Client: My target is a PadR family transcriptional regulator from Bacillota, and the site is a short loop with the helix leading into it.

The target sequence: MAKKETSEKRSGTPASMKESLKKATTEMLVLCMLRQRPMYTYEMMQAIEKMSEGVLIFNTLYLAIYRLQNNGYIQEADKVLSPDNRVRVYFSVTEEGNRYFEDIKKEYQLITSVIDGILSQDGKMLEEEDS

My starting antibody Fv: VH: EVKLEESGGGLVQPGGSMKLSCAASGFDFSDYFMDWVRQSPEKGLEWVAEIRSKSFDYAIHYAESVKGRFTVSRDDSKSSVYLQMNSLRAEDTGIYYCSGPMGFYWGQGTLVTVSA VL: QVVLTQSPGIMSASPGEKVTITCSASSSVQLFYWFQQKPGTSPKLWIYSASKLASGVPARFRGSGSGTSYSLTISRMEAEDAATYYCQQRWEEPKTFGGGTKLEIK

In silico complex, binder last:
């Protein structure tokens, strides 16, 4: 089997942590976009890029959309002819999807607050030091 | 710790040129957009330019008031962003800040005075 | 371009007083920030995404609003809160700032 090898380090870097956070939050971000209005896939990707000023770039949302649909959290809203005469599949959030979004947003906020709390103790787990 | 340090400001005559630099540290510079923002008593805070990251082909956007006179550039290998200012006018006088990622961090600013 | 109009331009407040500063946008925006600036220093991010406090900002500060109407509120004015506050929108280019509100302590 041919191996496409690079010398680039893929784990243990800030970039690898960023990718893990993106993967963990993709479904939540998709739901966040669709709670604004129905959107098609590329539109969602562009919205996230714009809101994050290029920090969050997604090459595809296929797996997130597939899982959200399969679990009943989003649905096809319509197939419409766009202004550029292309057929686009729009998605919308279901009632279950809205409840799921609120639940995972709360979990994310709790976990990140706890993590931030732990990080705030960096350098303070030791005895008190002079000024 | 994110740190941005502007330099290169000073006194210049109308019609003159000046190049500002901003050295960045504490983050992966090549992944982020960077902005130049200026401040004057007359106009307050004014966005000047944005230069995007490598993933966005280093796309550049300027405020209308500086188009054609100012050129922003960056050097990812030096974690630096630059602002070349040409055909300077009295209304370009102000403190120039570099800012990013996402406008979260600002440098101390460098003063540019355009006066005869 | 999106014009941000801050109100008031200048105000004074006594210690303990509730302070509200407003910023209206000429069209609907998102990615809305507030900055605090004291004389001789650069602007500091104070509130981002309309309502999220930046690191180190006292809990007496609150941001709210959406669309075209945004506000910054201080529940109880303290002397250290005296500063100039700027709103900014980052949704539409050019990214624009409000004209500032100078908040003074009585």

Consultant: Every structure here is computed, and binding changes express how a prediction model rates each interface, not measurements. Numbering runs sequentially along each chain, without an antibody scheme. Residues marked VH or VL are the binder's; all others are the target's.

Initially, VL R90 forms a salt bridge with E53. VH Y32, VH F33 and VH M102 surround the loop, while VL L31 and VL W91 rest against M51.

Client: What does VH M102A do?

Consultant: Predicted binding is much weaker. The CDR-H3 methionine lies against S52, E53 and V55, and with alanine the antibody has no reliable placement, probably because that packing is lost.

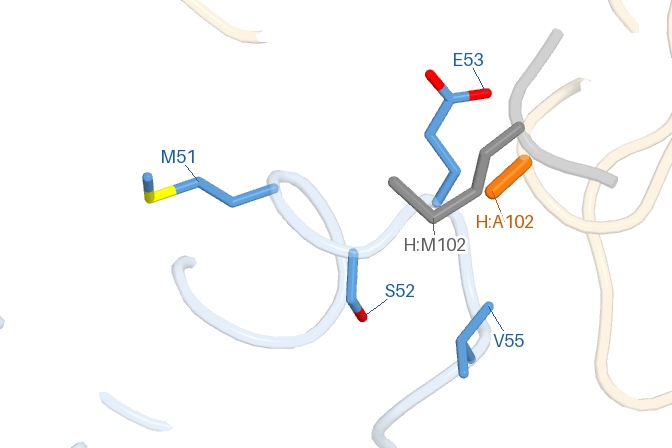
VH M102A beside M51, S52, E53 and V55, with the old side chain gray, the new one orange and target residues blue. Throughout, dashed lines are the polar contacts of just the one model drawn; the text goes by what most predictions agree on, which may be fewer bonds.

Client: And VH Y32I + VH R52Q + VL L31F?

Consultant: This mutant underperforms the start in silico, so it is dropped. Beforehand, VH Y32 touches V55, VL L31 touches M51, and VH R52 has no consistent partner. No clear binding mode emerges afterward, leaving the cause open.

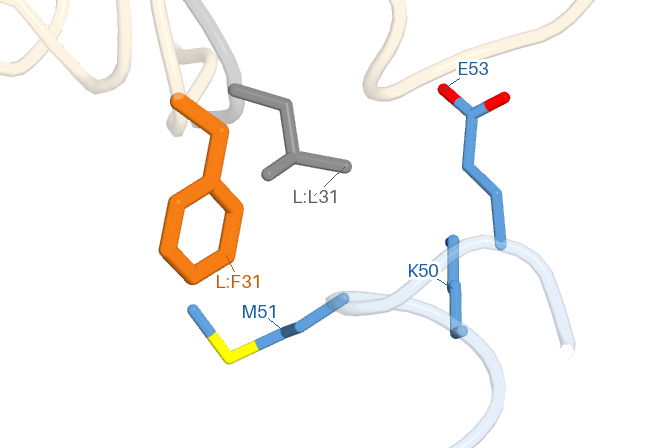
VL L31F near K50, M51 and E53, overlaid on the earlier pose.

Client: What about VH Y32I + VH M102A + VL L31F?

Consultant: That is predicted to boost binding, and becomes the best design so far. In CDR-H1, VH I32 reaches G54 as well as V55. VL F31 keeps the hydrophobic contact with M51, while VH A102 only grazes its neighbors on the target.

The antibody also shifts. VH D31 meets I57, and VH F33 gains K50 and a backbone-to-backbone hydrogen bond with E53. In exchange, VH F33 leaves G54, and VH F56 leaves G54 and I57. Each mutation has appeared in a losing mutant, so the benefit seems to depend on the combination and its new pose.

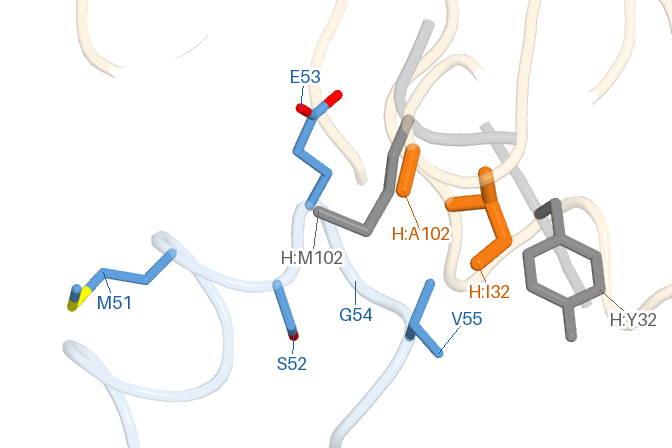
VH M102A and VH Y32I with M51, S52, E53, G54 and V55.

Client: How does VH D31L + VH F33L + VH S53V fare?

Consultant: It is predicted to be very damaging. The original residues contact I57, pack against K50 and E53, and brush E49, respectively. The mutant cannot be placed with confidence; perhaps leucine fits the loop less well than a flat ring.

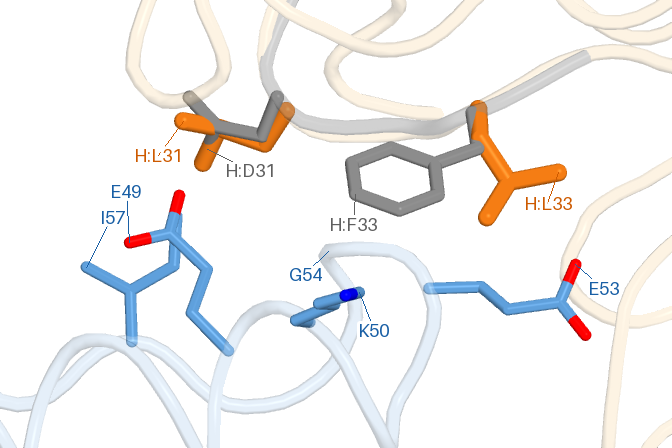
VH F33L and VH D31L on the earlier pose, near E49, K50, E53, G54 and I57.

Client: What happens with VH F33N + VH A102D + VL K95Y?

Consultant: Predicted binding falls sharply, with no dependable pose. The VH F33 ring disappears, as does the charge behind VL K95's salt bridge to E53. VH A102D also puts an acid where alanine skims E53, which could repel it.

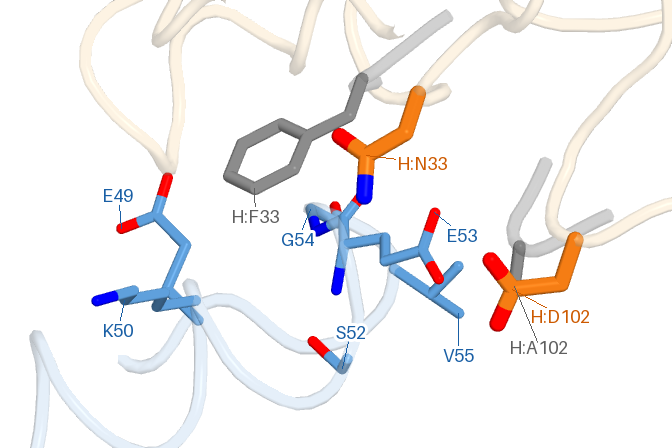
VH F33N and VH A102D on the earlier pose, around K50, S52, E53 and V55.

Client: And VH D28E + VH R52Q + VH P101I?

Consultant: This outperforms the best design so far in silico and replaces it. In the shifted pose, VH R52 of CDR-H2 sits near the likewise positive K50, whereas neutral glutamine just brushes it. Relief of repulsion is plausible, though not isolated, and may explain why VH R52Q brings no evident benefit before the shift. VH position 28 still lacks a steady contact, and VH position 101 still only grazes V55.

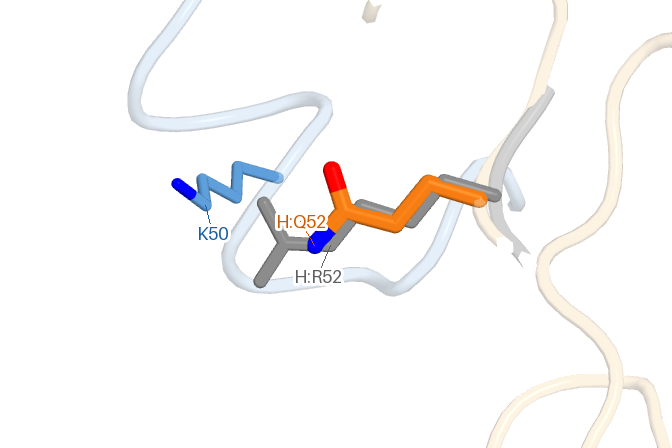
VH R52Q next to K50.

Client: What comes of VH D31A + VH S55T + VL K52E?

Consultant: It is predicted to diminish binding greatly. Alanine reduces the I57 packing to a light touch, and VL K52E brings a negative charge near D116, which the lysine lightly contacts. Either could hurt. VH S55T looks less suspect, keeping the hydrogen bond to E49 and adding packing there.

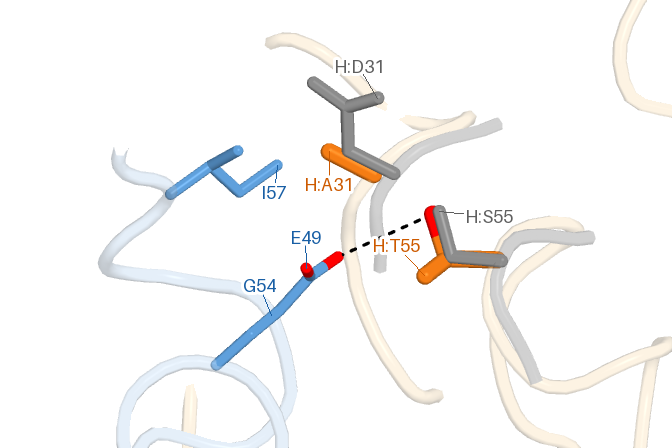
VH D31A and VH S55T with E49, G54 and I57.

Client: What about VH F33Y alone?

Consultant: Predicted binding is far weaker. Phenylalanine nestles against K50 and E53, its backbone bonded to the loop, but tyrosine yields no convincing complex. The site apparently cannot accommodate the added hydroxyl.

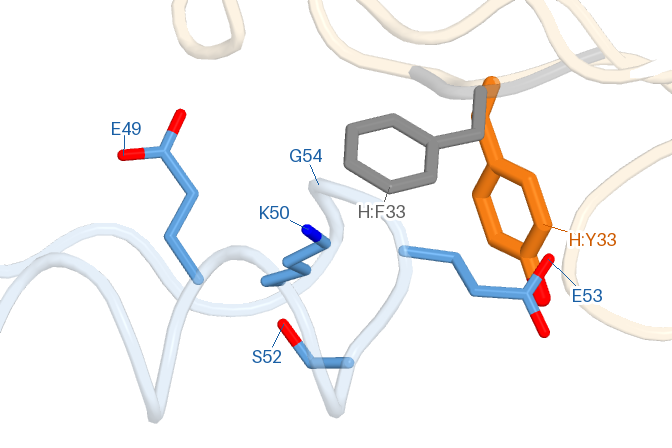
VH F33Y on the earlier pose, among E49, K50, S52, E53 and G54.

Client: And VH F56L?

Consultant: It underperforms badly in silico. Leucine in CDR-H2 touches the same helix residues as phenylalanine: Q46, E49 and K50. Meanwhile, G54 trades VH I32 for VH F33, and VH S53 gains a hydrogen bond to E49. These contacts don't explain the drop, though a broad ring may cover the helix better.

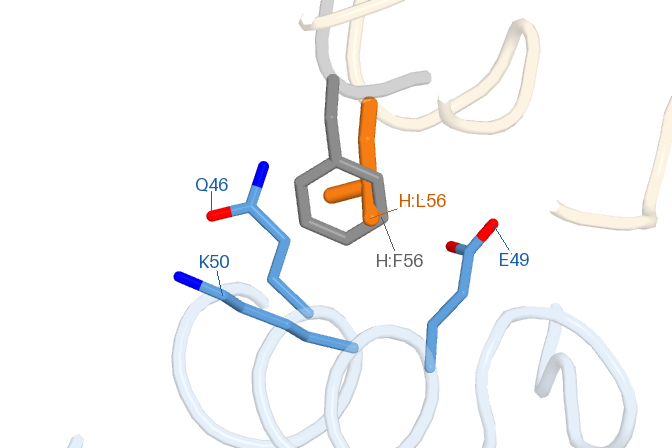
VH F56L against Q46, E49 and K50.

Client: How about VH F56L + VL K52N + VL R90G?

Consultant: The set is predicted to be highly damaging, and its placement is uncertain. Besides losing the ring on the helix, it removes the CDR-L3 salt bridge to E53 and the lysine near T112 and D116. VH F56L is costly alone, so the VL mutations' share is unknown.

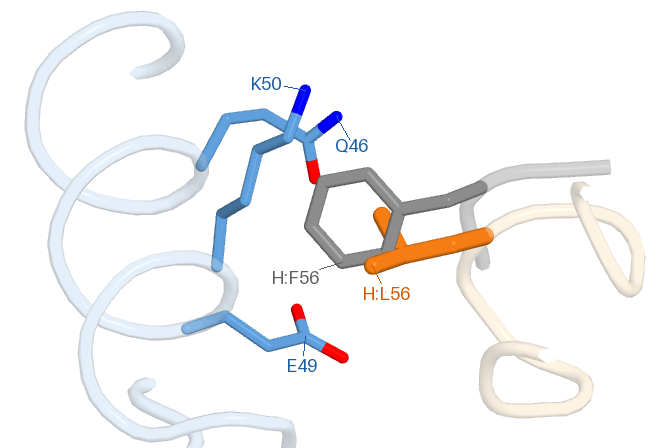
VH F56L overlaid on the earlier pose, with Q46, E49 and K50.

Client: What does VH D31E + VH D35E + VH F56M give?

Consultant: Much weaker predicted binding, without a settled pose. It alters the side chains packing against I57 and the helix. VH D35 already lies near E53, so a longer acid might worsen the repulsion.

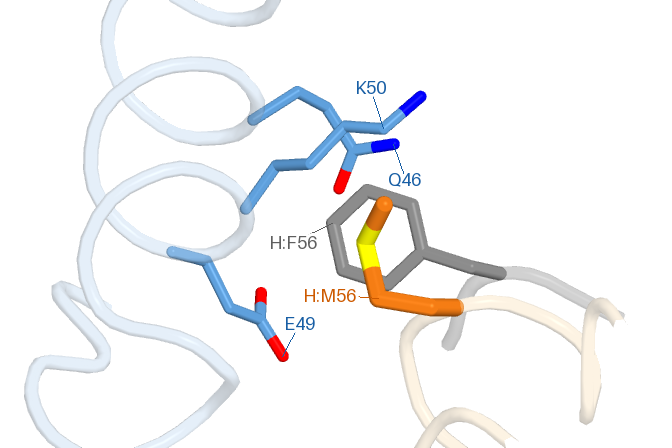
VH F56M on the earlier pose, facing Q46, E49 and K50.

Client: And VH I32S + VH S55D + VL F31L?

Consultant: These are predicted to diminish binding severely, and the new contacts are unclear. Smaller side chains may cover G54, V55 and M51 less well, while aspartate could repel E49, with which VH S55 forms a hydrogen bond.

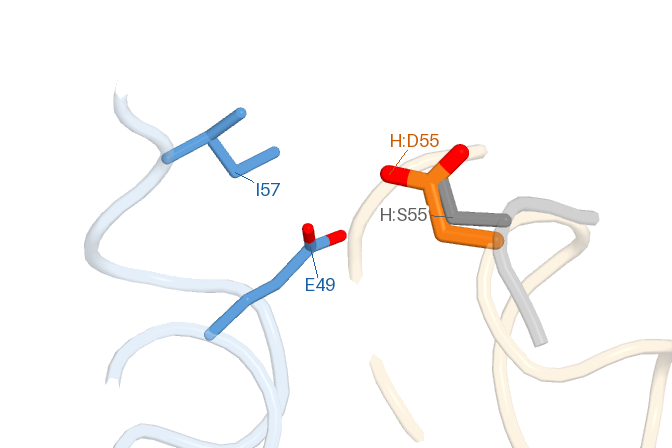
VH S55D on the earlier pose, near E49 and I57.

Client: What is the effect of VL Q30S?

Consultant: It is predicted to be advantageous, so it joins the best design so far. Neither side chain at this CDR-L1 position consistently touches the target, so contacts leave the gain unexplained.

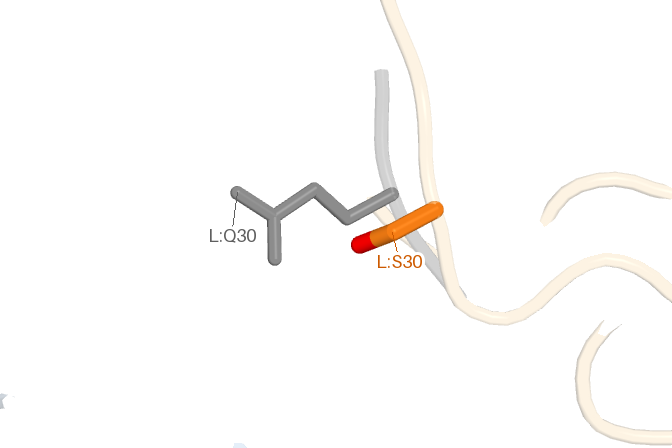
VL Q30S, with no target residue near enough to draw.

Client: And VH D31V + VH F33Y + VH F56E?

Consultant: In silico it underperforms by a wide margin, with no trustworthy pose. It repeats the unfavorable tyrosine beside E53, changes I57's partner, and swaps the ring on the helix for an acid that could repel E49.

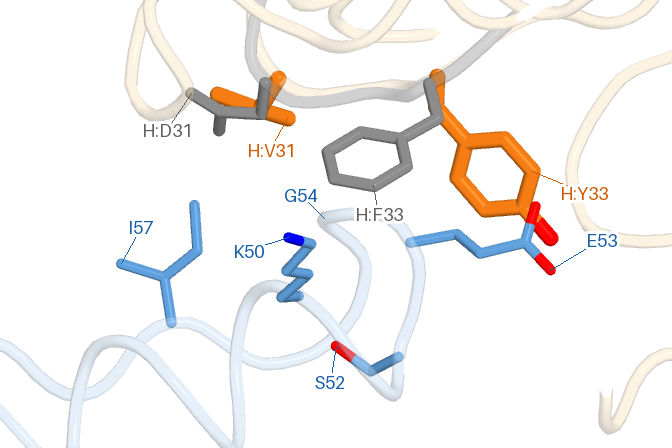
VH F33Y and VH D31V on the earlier pose, beside K50, S52, E53, G54 and I57.

Client: Which design is best overall?

Consultant: The one carrying VH D28E + VH Y32I + VH R52Q + VH P101I + VH M102A + VL Q30S + VL L31F. Its predicted binding is far stronger than the start's, with moderate confidence in the modelled interface.

Its sequence: VH: EVKLEESGGGLVQPGGSMKLSCAASGFEFSDIFMDWVRQSPEKGLEWVAEIQSKSFDYAIHYAESVKGRFTVSRDDSKSSVYLQMNSLRAEDTGIYYCSGIAGFYWGQGTLVTVSA VL: QVVLTQSPGIMSASPGEKVTITCSASSSVSFFYWFQQKPGTSPKLWIYSASKLASGVPARFRGSGSGTSYSLTISRMEAEDAATYYCQQRWEEPKTFGGGTKLEIK

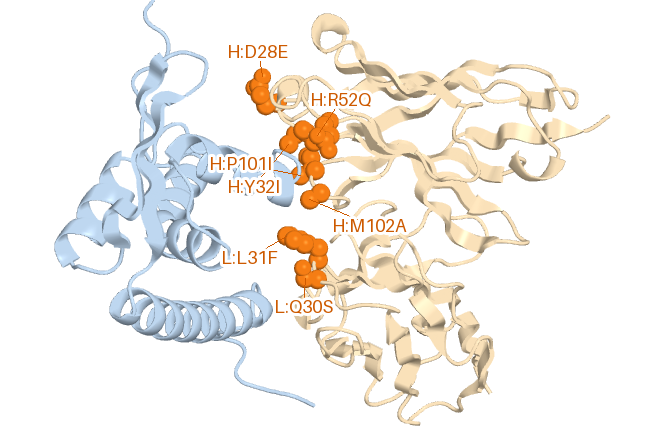
The final complex, with the target pale blue, the binder pale orange and mutated side chains as orange spheres.

Client: So what does this target want from a binder?

Consultant: The predictions favor positive partners for its acids: VL R90 and VL K95 for E53, and VL K52, which now forms a salt bridge, for D116. The clearest evidence supports phenylalanine at VH 33 on the loop and VH 56 on the helix, where even tyrosine and leucine, respectively, fare poorly.

Around these, they favor hydrophobic VH I32 at G54 and V55, VL F31 and VL W91 at M51, VH D31 against I57, and a hydroxyl at VH 55 for E49. Small VH A102 is favored only alongside its companion mutations. They suggest avoiding positive charge beside K50 and new acids near E49, E53 or D116, although those lessons rest on combined mutations.